Side-chain substitutions in a minibinder directed against a phage tail completion protein

The target was the tail completion protein of an unclassified Caudoviricetes phage, or possibly one domain of it.

Target sequence: MDRRLALHEKLLEILGSDKVYYQPLPSFKLSYPCIVYERHPGDPMYADNLKYIKANRFQVTLIARHPEDPTRTKIEDLLFSRHESRLVADNLYHDIFDVYY

Starting sequence of the 94-residue minibinder: NNYSIEKVSLEAEEDKLYVKDENGNRIATLQAKDDDIEVTPDEDSSLSKLELFMIPIRIIFLARDEGFKVDKMKSKEGMEEMVKVLQKKIKELQ

The predicted pose of the binder on its target:
């Protein structure tokens, strides 16, 4: 199974809506809450197959109006997910995750 | 990569990080507030809303990959060190 498609299906389940976007164009208009994600060339994790692990690294961003949107903890609960930072702009909370899937 | 940072430049001023476009115009200011990063878009920016937050997000991911955490943004010295490294990495994308 394509790992990006598998992650996409998982993020749809986590969010509970269809507002999951893979690498949207800059002109795309979002509605909230939503998840935006992309592939990220990652630092190699220490593992037996570093090449495979690096190719399956994703930058996942949850964007929500509520600072305690429950989706954040569901993304954190993914097996290889790390919350990197929260950016606050325009009363929107952008929670950024480093995800290996 | 839909949100290219290859043409932006960064400027440190005390504990503020200014993001500038290829013409040197400020497009956003990043500042640490406790454990969060506050992003203040420039009033005159012509960038789309998506660009205005995805560019800072890409910058923060780059910073994290280089080992910089939000506490590095809370001092003049830490910010200058971070911006120097990030600016070099952004140049390598070009």
């Amino acid at each position: 199974m394509d790992r990006r498609l598998a992650l996409h299906e998982k993020l749809l389940e986590i969010l509970g809506s269809d507002k999951v976007y893979y690498q949207p164009l800059p002109s795309f208009k979002l509605s909230y809450p939503c998840i935006v994600y992309e592939r990220h060339p990652g630092d190699p994790m220490y593992a037996d197959n570093l090449k495979y692990i690096k190719a399956n690294r994703f930058q996942v961003t949850l964007i929500a109006r509520h600072p305690e949107d429950p989706t954040r903890t569901k993304i954190e609960d993914l097996l290889f997910s790390r919350h990197e930072s929260r950016l606050v702009a325009d009363n929107l909370y952008h929670d950024i995750f480093d995800v290996y899937y | 990569n839909n949100y290219s940072i290859e043409k932006v430049s960064l400027e440190a001023e005390e504990d503020k990080l200014y993001v500038k476009d290829e013409n040197g115009n400020r497009i956003a200011t990043l500042q640490a507030k406790d454990d969060d990063i506050e992003v203040t878009p420039d009033e005159d920016s012509s960038l789309s809303k998506l660009e205005l937050f995805m560019i800072p997000i890409r910058i923060i991911f780059l910073a994290r990959d280089e080992g910089f955490k939000v506490d590095k943004m809370k001092s003049k010295e830490g910010m200058e060190e971070m911006v120097k490294v990030l600016q070099k990495k952004i140049k390598e994308l070009q």

All structures and binding effects described here were model predictions, and experiments might show otherwise.

The first design introduced L50V into the starting binder, which served as the parent sequence until a better design replaced it. L50, in the binder's first helix, had packed against P24, P26 and L30 of the target. The substitution was predicted to weaken binding severely and was not kept. No reliable bound arrangement emerged, so the contacts of the valine could not be assessed. Valine is shorter than leucine and less suited to a helix, and it may have failed to reach this nonpolar stretch of target loop.

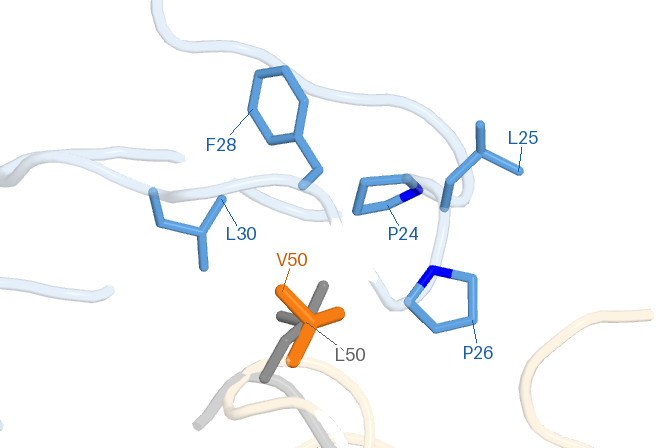
The L50V site near target P24, L25, P26, F28 and L30, with the old side chain in gray, the new one in orange and target residues in blue. Here and below, any dashes link polar atoms that lie close in one sampled model; only those that persist from model to model count as bonds in the text.

The second design combined Y3F with L50N. Y3, in a loop at the binder's amino terminus, had hydrogen-bonded to the backbone of target P24 and packed against P24 and P26, both of which L50 also touched. Predicted engagement of the target fell far below that of the parent sequence, and the pair was discarded. Again the binder could not be placed with confidence. Phenylalanine lacks the hydroxyl of tyrosine, and asparagine brings a short polar group to a nonpolar patch. The failure of both replacements at position 50 suggested a need for leucine's nonpolar reach, but the cost of Y3F itself remained unknown.

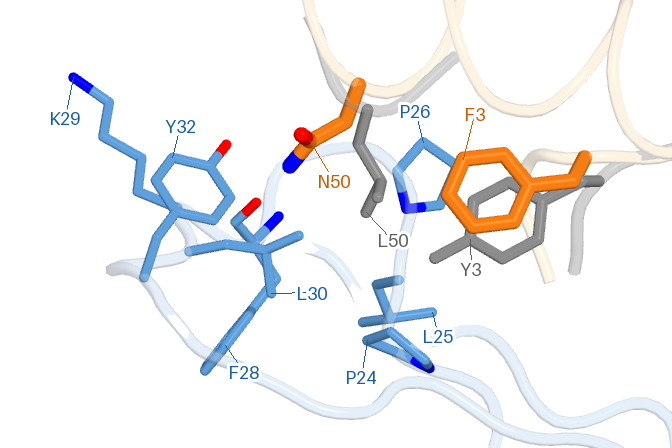
Y3F and L50N, laid onto the pose of the earlier design, beside target P24, P26, L30 and neighboring residues.

The next substitution was I37M, in the binder's fourth strand. I37 had formed backbone hydrogen bonds with target R86 and V88, pairing strand with strand, while its side chain rested on L87. Taken on its own, I37M appeared strongly to disfavor binding in the model, and isoleucine was retained. The variant yielded no dependable complex. Methionine is also hydrophobic, but it is flexible and lacks the branching near the backbone that suits isoleucine to a strand, so it may have supported the pairing poorly.

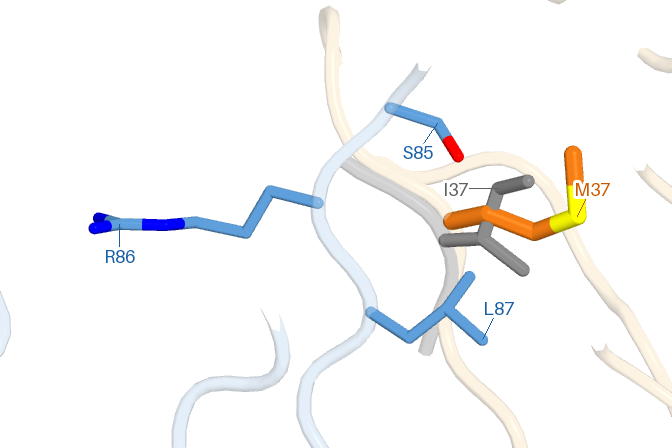
The I37M site opposite target S85, R86 and L87.

I37N was then paired with E38K. Beside the strand pairing made by I37, binder E38 had only grazed target V88. The resulting complex was predicted to be much looser than that of the parent sequence, and neither substitution was kept. Its geometry was too uncertain to assign contacts. Asparagine is a poor strand former and a poor partner for target L87, which, with the methionine result, suggested that position 37 needed a branched hydrophobic residue. The charge reversal at position 38 could also have contributed.

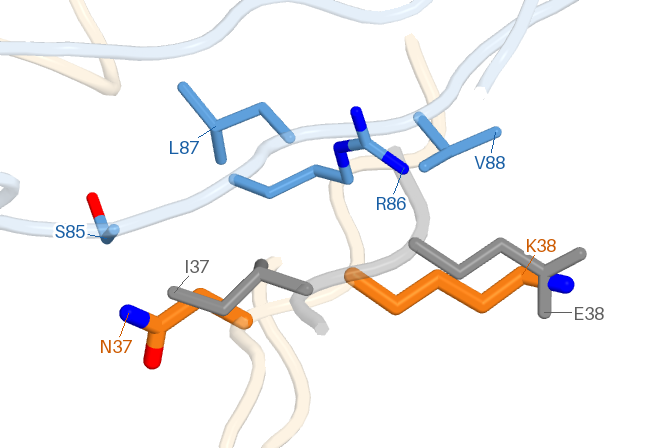
I37N and E38K alongside target residues S85 to V88.

The following design carried T29V, in the binder's third strand, where threonine had made no persistent contact with the target. Under this substitution the predicted affinity rose, and the design became the parent sequence. The valine likewise stayed clear of the target, while binder F61 lost its packing against target F97. These contacts did not explain the gain. Exchanging a hydroxyl for a methyl group may have stabilized the binder's own fold.

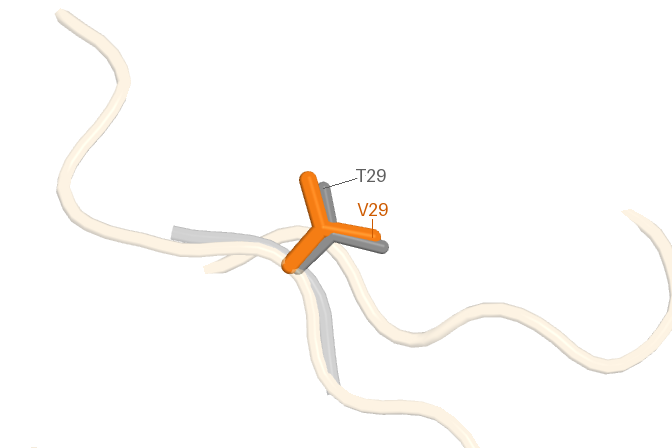
The T29V site, with no target residue close enough to be drawn.

F61N altered a helix residue that had lain across target H40, Q59, I96 and D98. It was predicted to weaken binding greatly, and the parent sequence was unchanged. No credible binding mode was obtained. A small polar amide probably offered too little nonpolar surface to this part of the target's sheet, and it may also have unsettled the helix.

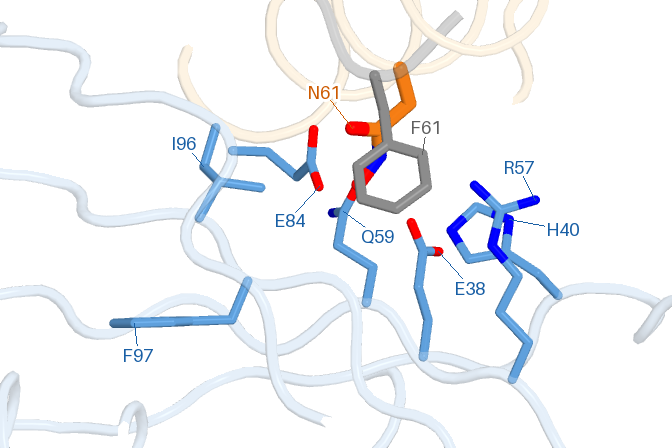
The F61N site facing target H40, Q59, I96 and surrounding residues.

One turn further along the helix came D65E. The aspartate had formed a hydrogen bond with target H40 and a salt bridge with target R57. The modelled effect on target engagement was negligible, and aspartate was retained. Glutamate preserved both interactions and added packing against H40. This site apparently accepted a carboxylate at either length.

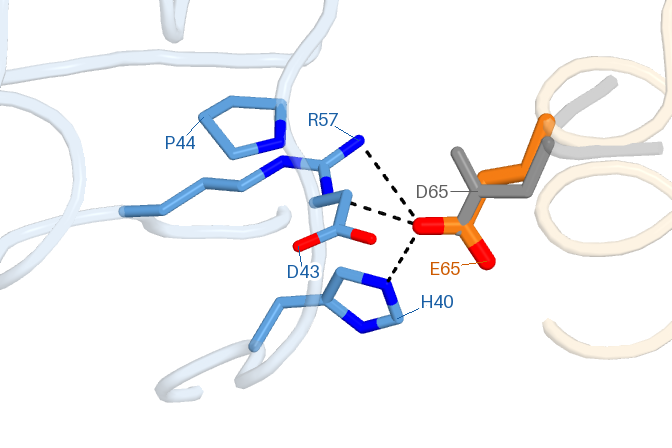
The D65E site near target H40, D43, P44 and R57.

Another design introduced F61T, replacing the ring that covered target H40, Q59, I96 and D98. By itself, this substitution appeared neutral for predicted binding, and it was not adopted. Threonine still packed against H40 and Q59 and gained a hydrogen bond to Q59, although its contacts with I96 and D98 lapsed, as did the packing of binder R64 on target E84. An aromatic ring was thus not essential. Threonine's methyl group and a well-placed hydroxyl may have provided compensation that asparagine could not.

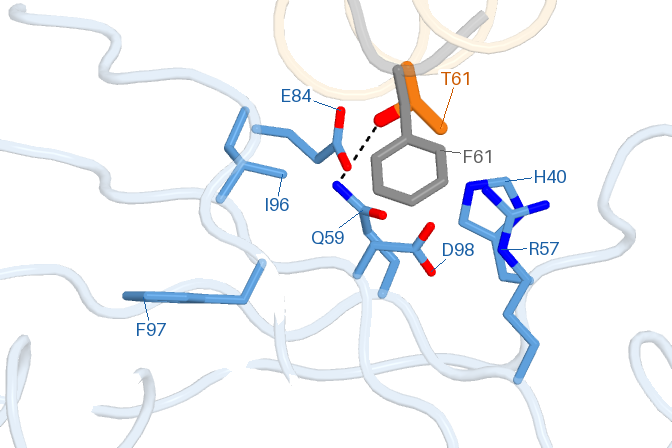
The F61T site with target H40, Q59, I96, D98 and their neighbors.

D36Y changed the binder loop just before the fourth strand, where aspartate had packed against target R86 and V88. The complex bearing this substitution was predicted to be tighter, and the design became the parent sequence, now carrying T29V and D36Y. Tyrosine touched the same target residues. The gain therefore probably came from better packing, since a broad ring can lie along an arginine side chain and cover a valine more effectively than a small carboxylate.

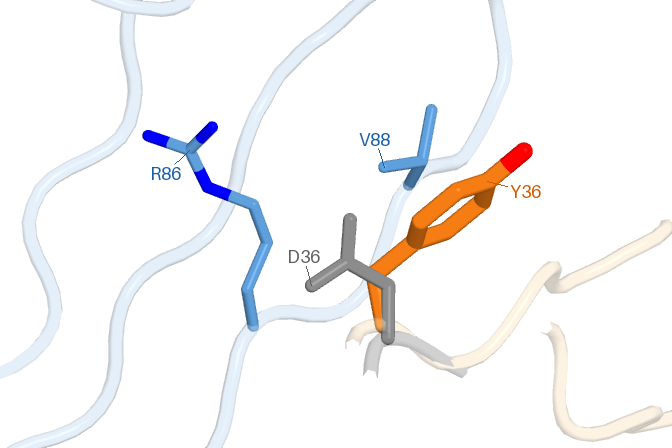
The D36Y site beside target R86 and V88.

F61T was next examined in this background, in which F61 contacted target H40, Q59, E84, I96 and D98. The computed affinity hardly moved, and phenylalanine remained. Threonine now touched only Q59, through packing and a hydrogen bond. The recurrence of that bond supported the inference that one specific polar interaction could offset the loss of broad packing here.

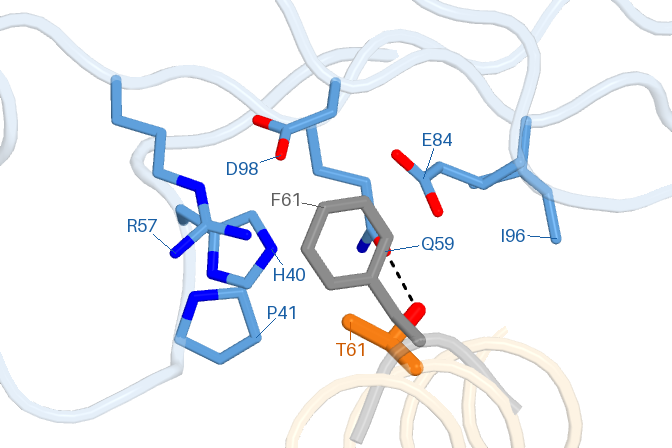
F61T in the Y36 background, with target H40, R57, Q59, E84, I96 and nearby residues.

The subsequent design joined V39Y to D65Y. V39, in the fourth strand, had packed against target L87 and A89 and hydrogen-bonded through its backbone to V88. D65 had engaged target H40 and R57 while lying close to the like-charged D98. The pair was predicted to weaken binding sharply and was discarded. Y39 kept the earlier contacts and extended to target V88 and H94 with its packing, while binder F53 shifted from target A89 and L92 to L30 and I63. Y65 packed on H40 and R57 but made neither the hydrogen bond nor the salt bridge. Crowding at position 39, the lost charge at position 65, or both could have been responsible.

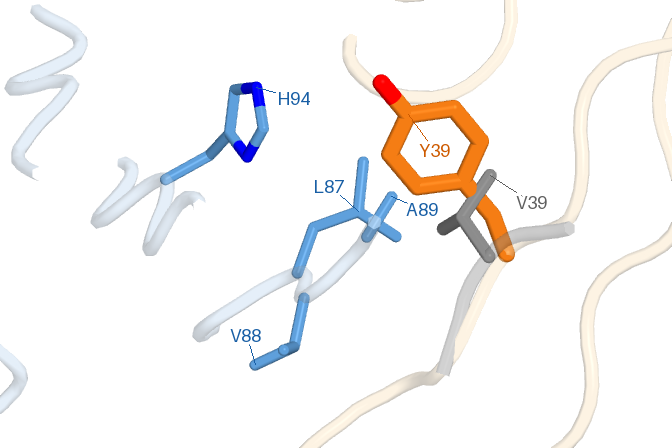
The V39Y site against target L87, V88, A89 and H94.

M54Q affected a helix residue that had packed against target V36. Its predicted effect was a large reduction in target engagement relative to the parent sequence, and methionine was kept. Glutamine made only marginal contact with V36. Binder R64 also lost a hydrogen bond to target S85, and a new salt bridge between binder K49 and target D90 evidently did not compensate. The side chains are similar in length, so the likely difficulty was placing a polar amide against a hydrophobic surface.

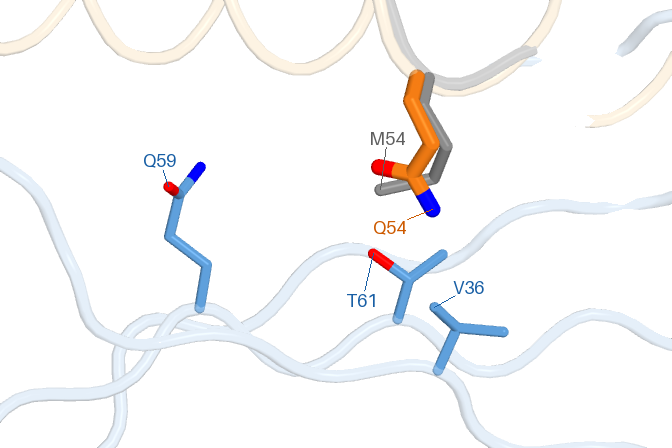
The M54Q site near target V36, Q59 and T61.

F53I and R58K were introduced together in the same helix. F53 had packed against target A89, L92 and H94, and R58 had formed a salt bridge with target E38. Taken together, they appeared to favor binding in the model, and both entered the parent sequence. I53 kept only the contact with H94, K58 preserved the salt bridge and added packing on E38, and binder F61 gained contact with target R57. A smaller residue at position 53 may have let the helix settle better, or lysine may have fitted E38 more closely; their contributions could not be separated.

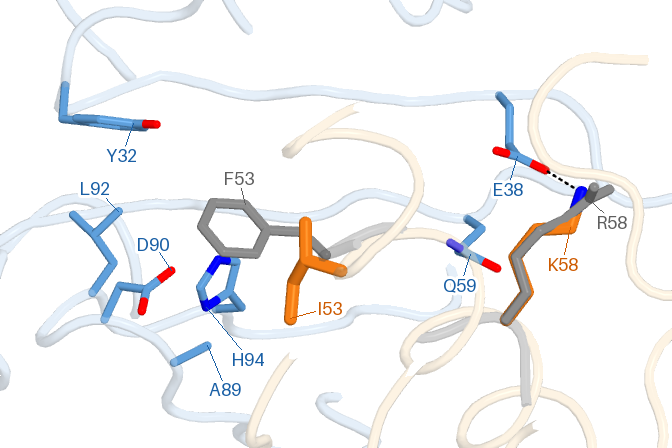
F53I and R58K with target E38, A89, L92, H94 and neighboring residues.

P56F replaced a proline within the helix that had scarcely contacted target L87. The complex was expected to be far looser than with the parent sequence, so proline stayed. Phenylalanine made no better contact with L87, but the interface changed elsewhere. Binder M54 and I57 gained packing on target E38 and T61, respectively, and binder R64 approached the like-charged target R57. Binder N2 lost its hydrogen bonds to the backbone of target Q23 and P24, and binder S48 no longer packed on P26. Although proline usually disrupts helices, here it may have maintained a shape that let the binder meet both the target's sheet and its loop.

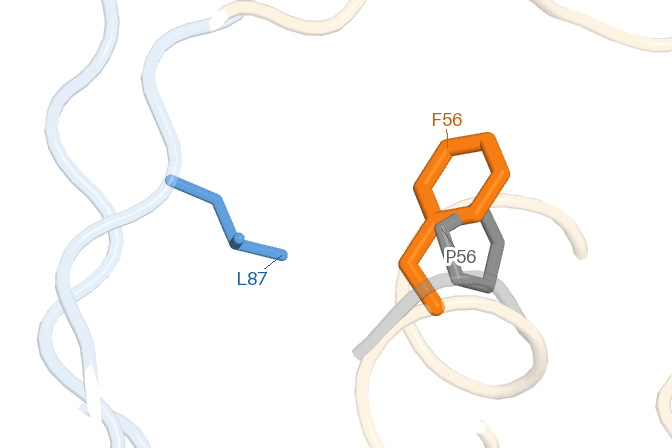
The P56F site and target L87.

I57V shortened the adjacent helix residue, which had packed against target H94 and I96. Under this substitution the predicted affinity was essentially unchanged, and isoleucine was retained. Valine kept the contact with I96 but lost that with H94, suggesting that the latter contributed little from this position.

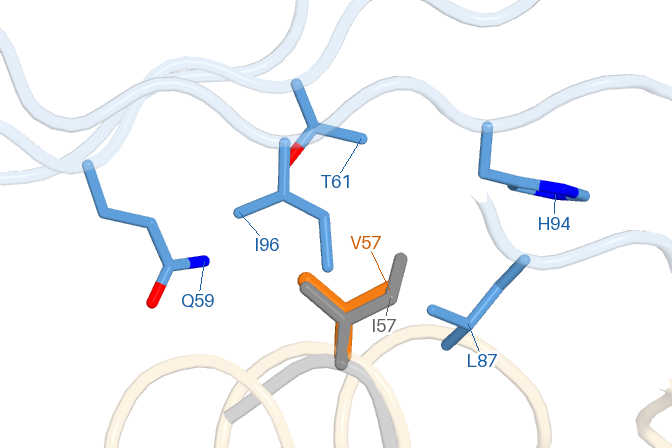
The I57V site near target H94, I96, L87, Q59 and T61.

Y36N was then combined with K58G. Y36 had packed against target R86 and V88, and K58 had both packed and formed a salt bridge with target E38. These substitutions were predicted to weaken binding greatly and were not kept. N36 made no lasting target contact, and G58 merely brushed Q59. Binder V39 and F61 lost their packing on target A89 and R57, respectively, although binder Y3 gained packing on target P24 and binder R64 a salt bridge with target E84. The loss of the ring, the loss of the positive charge and the flexibility of glycine in a helix were all plausible causes, and none was isolated.

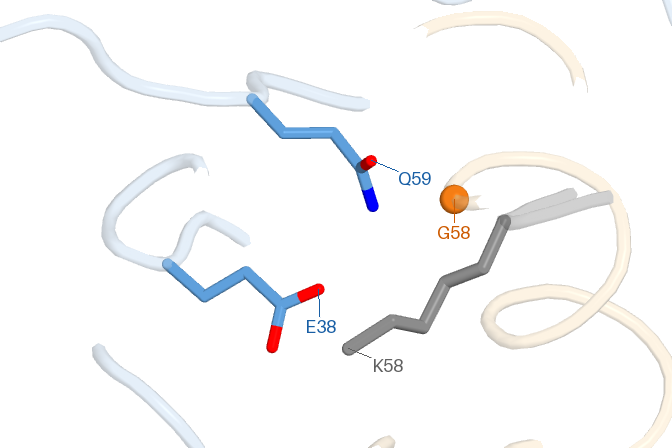
The K58G site opposite target E38 and Q59.

The best design overall carried T29V, D36Y, F53I and R58K. It was predicted to bind far better than the starting binder, with a confidently modelled interface.

Sequence of the best design: NNYSIEKVSLEAEEDKLYVKDENGNRIAVLQAKDDYIEVTPDEDSSLSKLELIMIPIKIIFLARDEGFKVDKMKSKEGMEEMVKVLQKKIKELQ

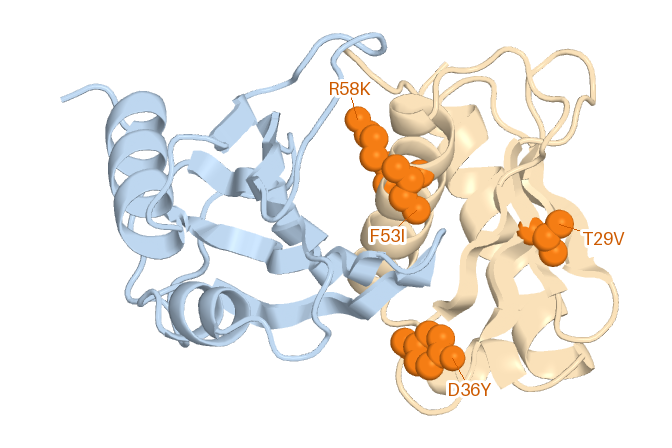
The whole final complex, with the target in pale blue, the binder in pale orange and the side chains that differ from the start as orange spheres.

Overall, the predictions favored a binder that paired a strand with target R86 to V88, laid a helix across the target's sheet and held the loop around P24 and P26. On the binder's strand, they favored isoleucine at position 37 against target L87, with tyrosine at position 36 covering R86 and V88; valine was retained at position 39, and valine at position 29 helped without touching the target. In the helix, they favored leucine at position 50 for the target loop, methionine over glutamine at position 54 near target V36, and proline over phenylalanine at position 56. Isoleucine or valine served at position 57 against target I96, and phenylalanine or threonine at position 61 against Q59. The better designs also kept a positive residue at position 58 for target E38 and a carboxylate at position 65 for target R57, with the best pairing K58 with I53, although neither charge was removed in isolation.

The predictions argued against shortening L50, replacing I37 with an unbranched residue, and placing polar amides at the packing positions 54 and 61. With less certainty, because they were tried only in pairs, they also disfavored asparagine at positions 36, 37 and 50, tyrosine at positions 39 and 65, and glycine at position 58.